Side-chain changes in a nanobody designed against HPr

The target is the phosphocarrier protein HPr from Hungatella.

Target sequence: MQMARTRLLEDLHARPAIRFSKICSGFQSEVKIITENGSVLDGKNFIELLGKYAKKGQEIIVISEGKDEREALQAAMAFLKGE

Starting nanobody, numbered sequentially along the chain: QVQLVESGGGLVQPGGSLRLSCAASRSIDGVLWMGWYRQAPGKERESVASHMPLGLTYYADSVKGRFTISRDNAKNTVYLQMNSLKPEDTAVYYCTTRRGVYEPPSWGQGTQVTVSS

This is the structural model for those sequences.
Amino acid sequence: MQMARTRLLEDLHARPAIRFSKICSGFQSEVKIITENGSVLDGKNFIELLGKYAKKGQEIIVISEGKDEREALQAAMAFLKGE
Amino acid sequence: QVQLVESGGGLVQPGGSLRLSCAASRSIDGVLWMGWYRQAPGKERESVASHMPLGLTYYADSVKGRFTISRDNAKNTVYLQMNSLKPEDTAVYYCTTRRGVYEPPSWGQGTQVTVSS
Repeated sequence: MQMARTRLLEDLHARPAIRFSKICSGFQSEVKIITENGSVLDGKNFIELLGKYAKKGQEIIVISEGKDEREALQAAMAFLKGE
Repeated sequence: QVQLVESGGGLVQPGGSLRLSCAASRSIDGVLWMGWYRQAPGKERESVASHMPLGLTYYADSVKGRFTISRDNAKNTVYLQMNSLKPEDTAVYYCTTRRGVYEPPSWGQGTQVTVSS
């Protein structure tokens, strides 16, 4: 299991949520987001990401778990940081 | 499973203070998330304050600067210090914890806080 924290640069609304979920779905590892209010979102399910829990300026924690968890976390974090 | 028992609720005047306690039946060291929700009559439960991994502490905007969450891992207890209480803070306060991403949260039975003249 790998985890990192970041502050969201933008709301995970439709286009960012779809792109994020596609990035996460390219890995075998699970990718989860923990939001400030304690919600756990599946990073591969853009419908869950479209909820009102992942807003600009909020701190989140990204968790990856699986055989490619390091690579999955790195890709997820690069996207969230605008890289 | 973890059992959570809240205490410290009661009736206070506006501007007053209360300290809520939540005793856990198992170690709270290393849990994914532990904190407080509240539910006012006719409203949905809302997150109030929580401890999260990697040193994150969350507060709802409505309580920032007035409420402080803290914990004592040796006693398996989390606290909510509530200062400058307002009638809008009237609710049942629930302690809750989540041990992992695949496990559902555990909830206490709640403690009533009433802020009224």

All structures described here are computed models, and the binding outcomes are predictions drawn from them rather than measurements.

1. The first candidate has arginine in place of Pro53, phenylalanine in place of Leu56, leucine in place of Val101 and serine in place of Tyr102. Pro53 and Leu56, in CDR2, share the target's Ile61, and Leu56 also meets its Arg5 and Glu59. In CDR3, Val101 touches target Val40, and Tyr102 target Lys32. The candidate is predicted to bind far more weakly than the starting design, which remains the current lead. No reliable complex emerges, so the cause cannot be traced.

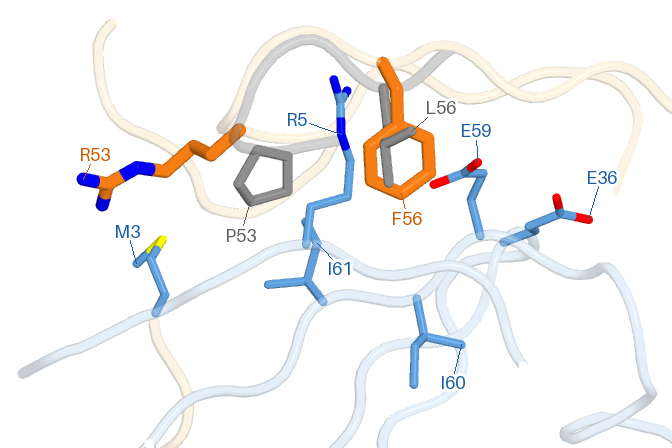
Phenylalanine in place of Leu56 and arginine in place of Pro53 (old side chains gray, new orange), with target residues including Arg5, Glu59 and Ile61 in blue. The close-ups each come from a single predicted structure, whose polar contacts are dashed; a bond that most other predictions lack is treated as absent in the text.

2. Proline in place of Leu56 and arginine in place of Tyr102 alter the residues lying, respectively, on the target's Arg5, Glu59 and Ile61 and on its Lys32. Predicted binding is much weaker, and the nanobody's placement is uncertain. Proline may distort CDR2, while arginine could be repelled by the target's lysine.

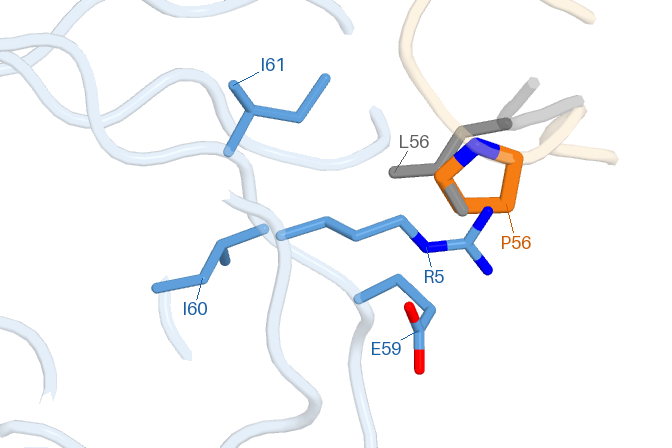
Proline in place of Leu56, overlaid on the lead's pose beside target Arg5, Glu59 and Ile61.

3. Aspartate in place of Ser50 accompanies valine in place of Leu54. The serine grazes target Glu36; the leucine covers target Met3, Ala4 and Arg5 and makes a backbone hydrogen bond to the last. This candidate is predicted to bind far more weakly, with no dependable pose. Charge repulsion from the glutamate and valine's shorter reach are both plausible causes.

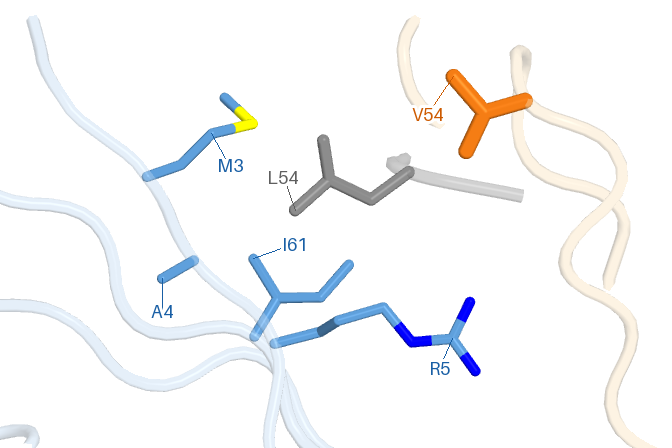
Valine in place of Leu54, overlaid on the lead's pose beside target Met3, Ala4 and Arg5.

4. Here alanine stands in place of Pro53, which rests on target Ile61, and glycine in place of Pro104, which has no lasting contact. Predicted binding is essentially unchanged, and the lead is kept. Ala53 only brushes target Met3 and Ile61, while the binder's Trp33 gains a hydrogen bond to the backbone of target Glu36, perhaps offsetting the lighter packing.

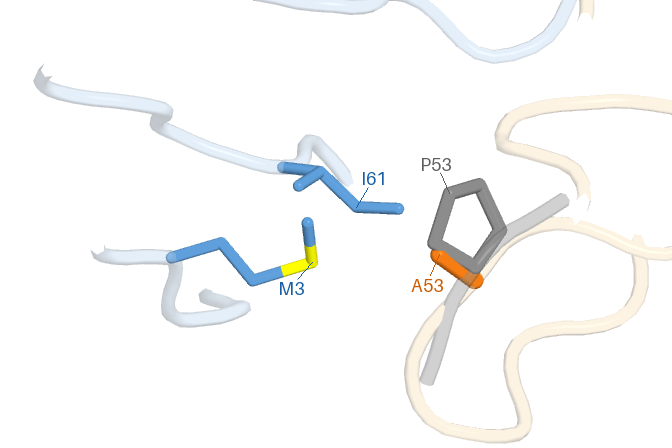
Alanine in place of Pro53, with target Met3 and Ile61.

5. Glycine in place of Pro104 and leucine in place of Pro105 remove two CDR3 prolines, neither in steady contact with HPr. The candidate is predicted to bind more tightly and becomes the current lead. Leu105 just reaches target Gly38. The binder's Leu32 and Tyr37 gain packing on target Ile63 and Asn37, respectively, and Trp33 bonds to the backbone of target Glu36, although Val101 leaves target Val40. A less constrained loop may let the surrounding surface settle better.

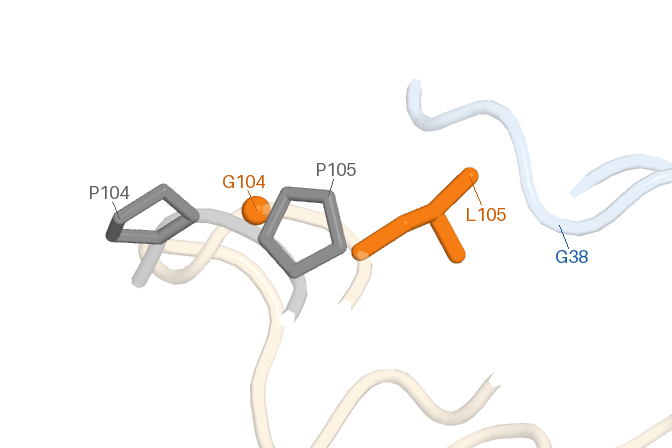
Leucine in place of Pro105 and glycine in place of Pro104, with target Gly38.

6. The next changes are leucine in place of Trp33, leucine in place of Pro53 and glutamate in place of Leu54. Trp33 holds the target's Glu36–Gly38 turn, Pro53 meets its Met3 and Ile61, and Leu54 spans its Met3–Arg5 strand and Ile61. Binding is predicted to be far weaker, and no trustworthy arrangement is found. Losing the aromatic ring or pressing a charge onto a largely nonpolar patch could each be costly.

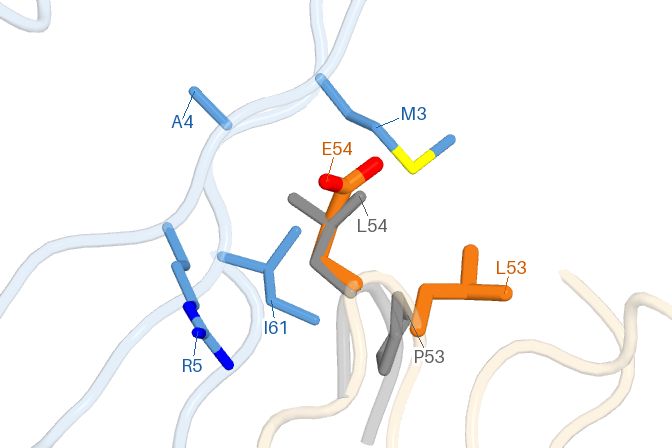
Glutamate in place of Leu54 and leucine in place of Pro53, with target Met3, Ala4, Arg5 and Ile61.

7. Histidine in place of Arg98 is paired with phenylalanine in place of Leu105. The arginine lies against target Val40 and hydrogen-bonds to the backbone of target Gly38, a residue the leucine skims. The pair is predicted to bind much more weakly, leaving the contacts unresolved. Histidine may be too short to keep the bond, or phenylalanine too bulky for its site.

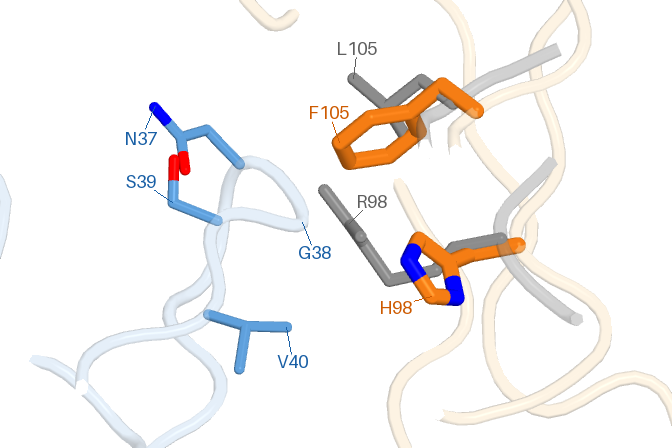
Histidine in place of Arg98 and phenylalanine in place of Leu105, overlaid on the lead's pose beside target Gly38 and Val40.

8. This candidate carries valine in place of Pro53, arginine in place of Tyr58 and glycine in place of Tyr102. On the target, the proline touches Met3 and Ile61, the first tyrosine touches Glu36, and the second packs against and hydrogen-bonds to Glu30. It is predicted to bind more weakly. Val53 keeps the proline's partners and Arg58 forms a salt bridge with target Glu36, but Gly102 has no steady partner and Tyr37 loses its packing on target Asn37. These losses may outweigh the bridge and some added packing elsewhere.

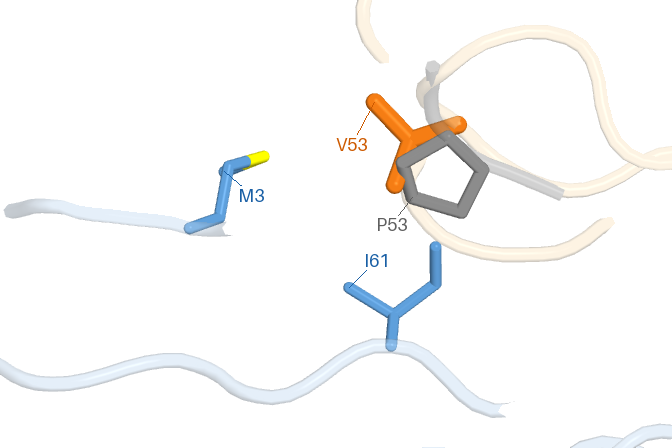
Valine in place of Pro53, with target Met3 and Ile61.

9. Valine in place of Pro53 now comes with threonine in place of Leu105. The old residues sit, respectively, on target Met3 and Ile61 and at the edge of target Gly38. Weaker binding is predicted. Val53 again preserves the packing, but Thr105 makes no lasting contact, Arg98 loses its bond to target Gly38 and Met52 leaves target Ile34. The leucine may help position CDR3, though its effect is not isolated.

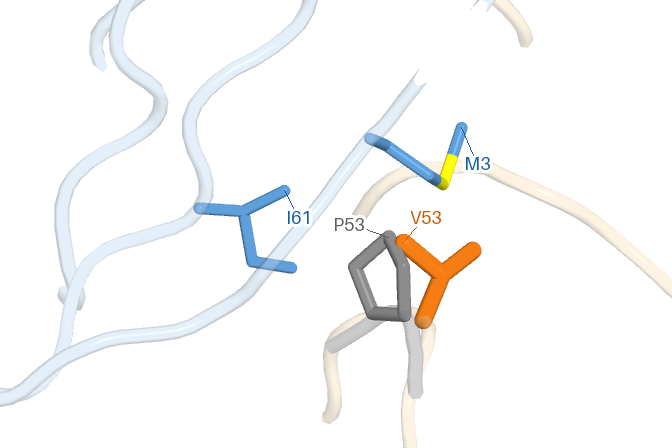
Target Met3 and Ile61 beside valine in place of the binder's Pro53.

10. Threonine in place of Trp33, tyrosine in place of Leu56, methionine in place of Tyr58 and lysine in place of Tyr102 arrive together. The original residues touch, in order, the target's turn, its Arg5, Glu59 and Ile61, its Glu36, and its Glu30. The result is predicted to bind far more weakly. Lys102 forms a salt bridge with target Glu30, but Thr33 merely grazes target Ile34 and Tyr56 misses target Ile61. Hydrogen bonds from Ser50 to target Glu36 and from Leu54 to target Arg5 disappear, suggesting that CDR2 is less well seated.

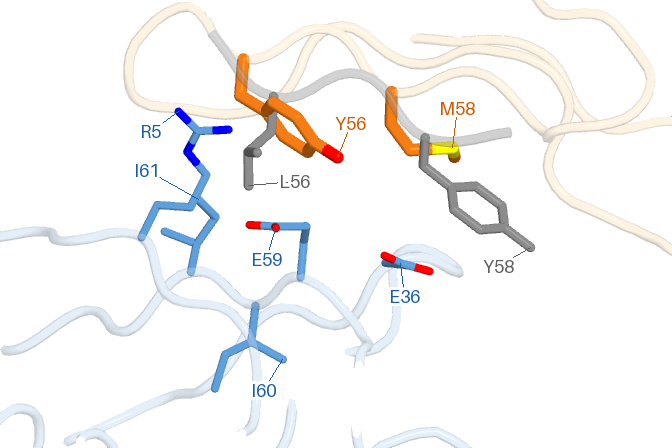
Tyrosine in place of Leu56 and methionine in place of Tyr58, with target Arg5, Glu36, Glu59 and Ile61.

11. The changes are isoleucine in place of Leu32, asparagine in place of Ser50, isoleucine in place of Leu54 and glutamate in place of Leu105. Leu32 contacts target Ile34 and Ile63, Ser50 bonds to the backbone of target Glu36, Leu54 follows the target's Met3–Arg5 strand, and Leu105 borders its Gly38. Predicted binding weakens greatly, without a credible pose. Isoleucine branches nearer the backbone than leucine and may fit poorly, although either polar change could also be responsible.

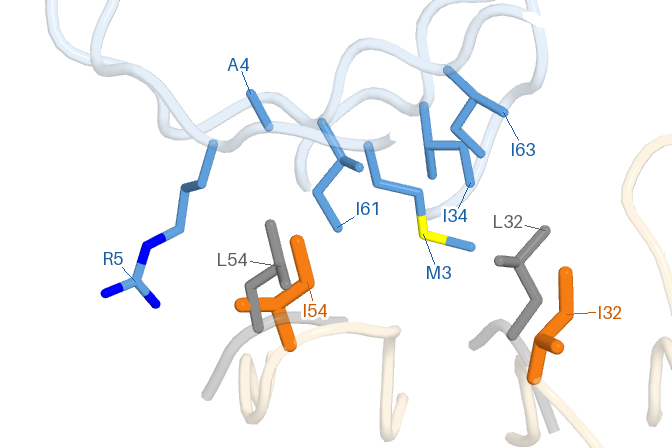
Isoleucine in place of both Leu54 and Leu32, with target Met3, Arg5, Ile34 and Ile63.

12. Aspartate goes in place of Leu56, which lies across target Arg5, Glu59 and Ile61, and threonine in place of Tyr102, the partner of target Glu30. The candidate is predicted to bind much more weakly. Asp56 makes a salt bridge with target Arg5 but sits near the like-charged Glu59. Thr102 loses contact, and Leu54 loses its backbone bond. With opposite charges adjacent on the target, attraction to one probably brings repulsion from the other.

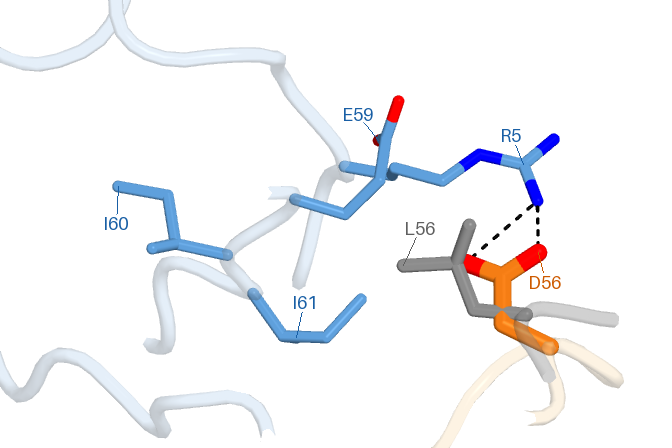
Aspartate in place of Leu56, with target Arg5, Glu59 and Ile61.

13. Histidine in place of Met52 and tryptophan in place of Leu54 bring rings into CDR2. The methionine touches target Ile34 and Glu36, and the leucine the target's Met3–Arg5 strand and Ile61. Far weaker binding is predicted, and the complex is poorly defined. The rigid rings may not fit where more adaptable aliphatic chains do.

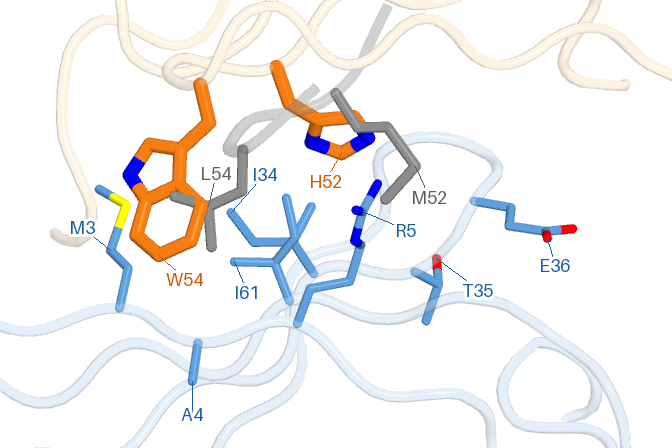
Tryptophan in place of Leu54 and histidine in place of Met52, with target Met3, Arg5, Ile34 and Glu36.

14. This candidate has leucine in place of Met34, isoleucine in place of Thr57 and glycine in place of Tyr58. Of these binder residues, only Tyr58 steadily touches the target, at Glu36. It is predicted to bind more tightly, and all three changes enter the current lead. None of the new residues makes a steady contact. Trp33 gains packing on target Glu36 and Met52 on target Thr35, while Trp33 and Ser50 lose their bonds to that glutamate's backbone. These mixed shifts do not clearly explain the gain.

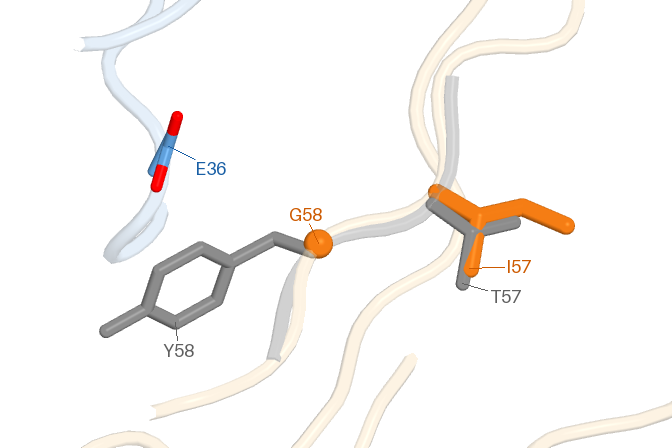
Glycine in place of Tyr58 and isoleucine in place of Thr57, with target Glu36.

15. Methionine in place of Leu32 and lysine in place of Trp33 are combined with serine in place of Pro53 and phenylalanine in place of Val101. The old residues meet, in order, the target's Ile63, its turn, its Met3 and Ile61, and its Lys32. The combination is predicted to bind far more weakly and cannot be placed with confidence. Polar side chains at 33 and 53 may sacrifice useful packing, but no single change can be blamed.

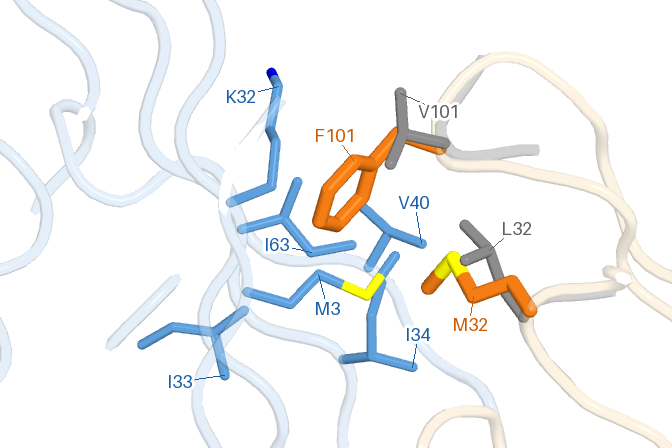
Phenylalanine in place of Val101 and methionine in place of Leu32, overlaid on the lead's pose beside target Lys32, Ile34, Val40 and Ile63.

16. Phenylalanine stands in place of Trp33, which covers target Glu36, Asn37 and Gly38, and alanine in place of Leu56, which contacts target Arg5, Glu59 and Ile61. Tighter binding is predicted, making this the current lead. Phe33 covers the same turn, and Ala56 keeps all its partners except the isoleucine. The binder's Ser47 and Ser50 gain hydrogen bonds to the backbone of target Glu36, while Met52 leaves target Ile34 and Thr35. The smaller side chains may let the turn approach the serines.

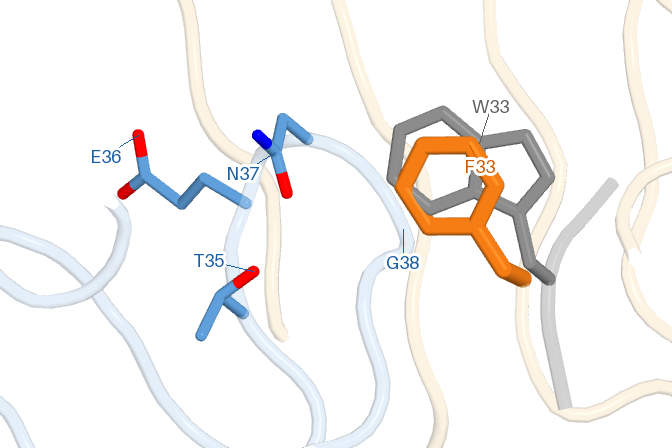
Phenylalanine in place of Trp33, with target Thr35, Glu36, Asn37 and Gly38.

17. Alanine in place of Val31, valine in place of Pro53, tyrosine in place of Arg99 and serine in place of Gly100 are introduced together. Only the proline has steady target partners, Met3 and Ile61. The candidate is predicted to bind more tightly, and its changes are kept. Val53 retains those partners, and the other new residues remain out of steady contact. Val101 now rests on target Ile34 and Val40, and Tyr102 gains a hydrogen bond to target Glu65, although Ser47 loses its bond to target Glu36. An indirect adjustment of CDR3 seems likely; the valine, also present in two candidates predicted to be weaker, cannot take the credit alone.

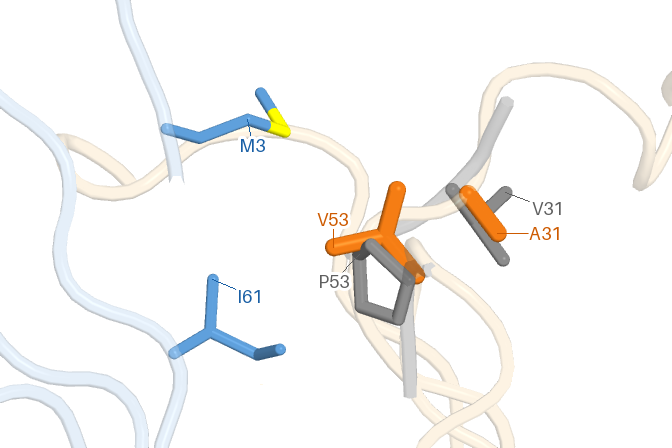
Valine in place of Pro53 and alanine in place of Val31, with target Met3 and Ile61.

Candidate 17, which inherits the changes of candidates 5, 14 and 16, is the best overall. It has a confidently modeled interface and is predicted to bind far more tightly than the starting nanobody.

Final sequence: QVQLVESGGGLVQPGGSLRLSCAASRSIDGALFLGWYRQAPGKERESVASHMVLGAIGYADSVKGRFTISRDNAKNTVYLQMNSLKPEDTAVYYCTTRYSVYEGLSWGQGTQVTVSS

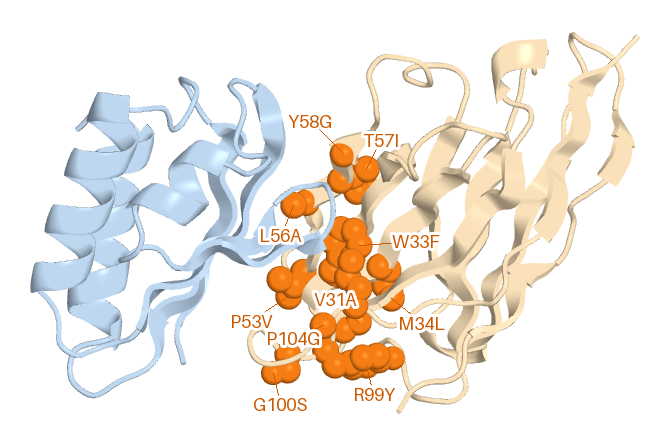
The whole final complex, with the target pale blue, the binder pale orange and side chains that differ from the start as orange spheres.

Because the changes always come in groups, preferences at single positions remain inferences. On the target's strands, the predictions favor modest nonpolar side chains in CDR2. These are leucine at 54, lying along target Met3–Arg5 with its backbone hydrogen bond intact, valine or proline at 53 against target Met3 and Ile61, methionine at 52, and alanine or leucine at 56. Around the target's Glu36–Gly38 turn, they favor an aromatic ring at 33, with Tyr37, Ser50 and Arg98 bonding to the target backbone, while 58 needs no side chain. In CDR3 they favor Val101 on target Lys32, Ile34 and Val40, Tyr102 bonding to target Glu30 and Glu65, and Gly104 followed by Leu105.

The predictions argue against replacing Ser50, Leu54 or Tyr102, removing the ring at 33, or putting an aromatic residue, proline or aspartate at 56. Every candidate with a new salt bridge is predicted to bind more weakly, so close packing and hydrogen bonds to the target backbone appear to be the better priorities on this surface.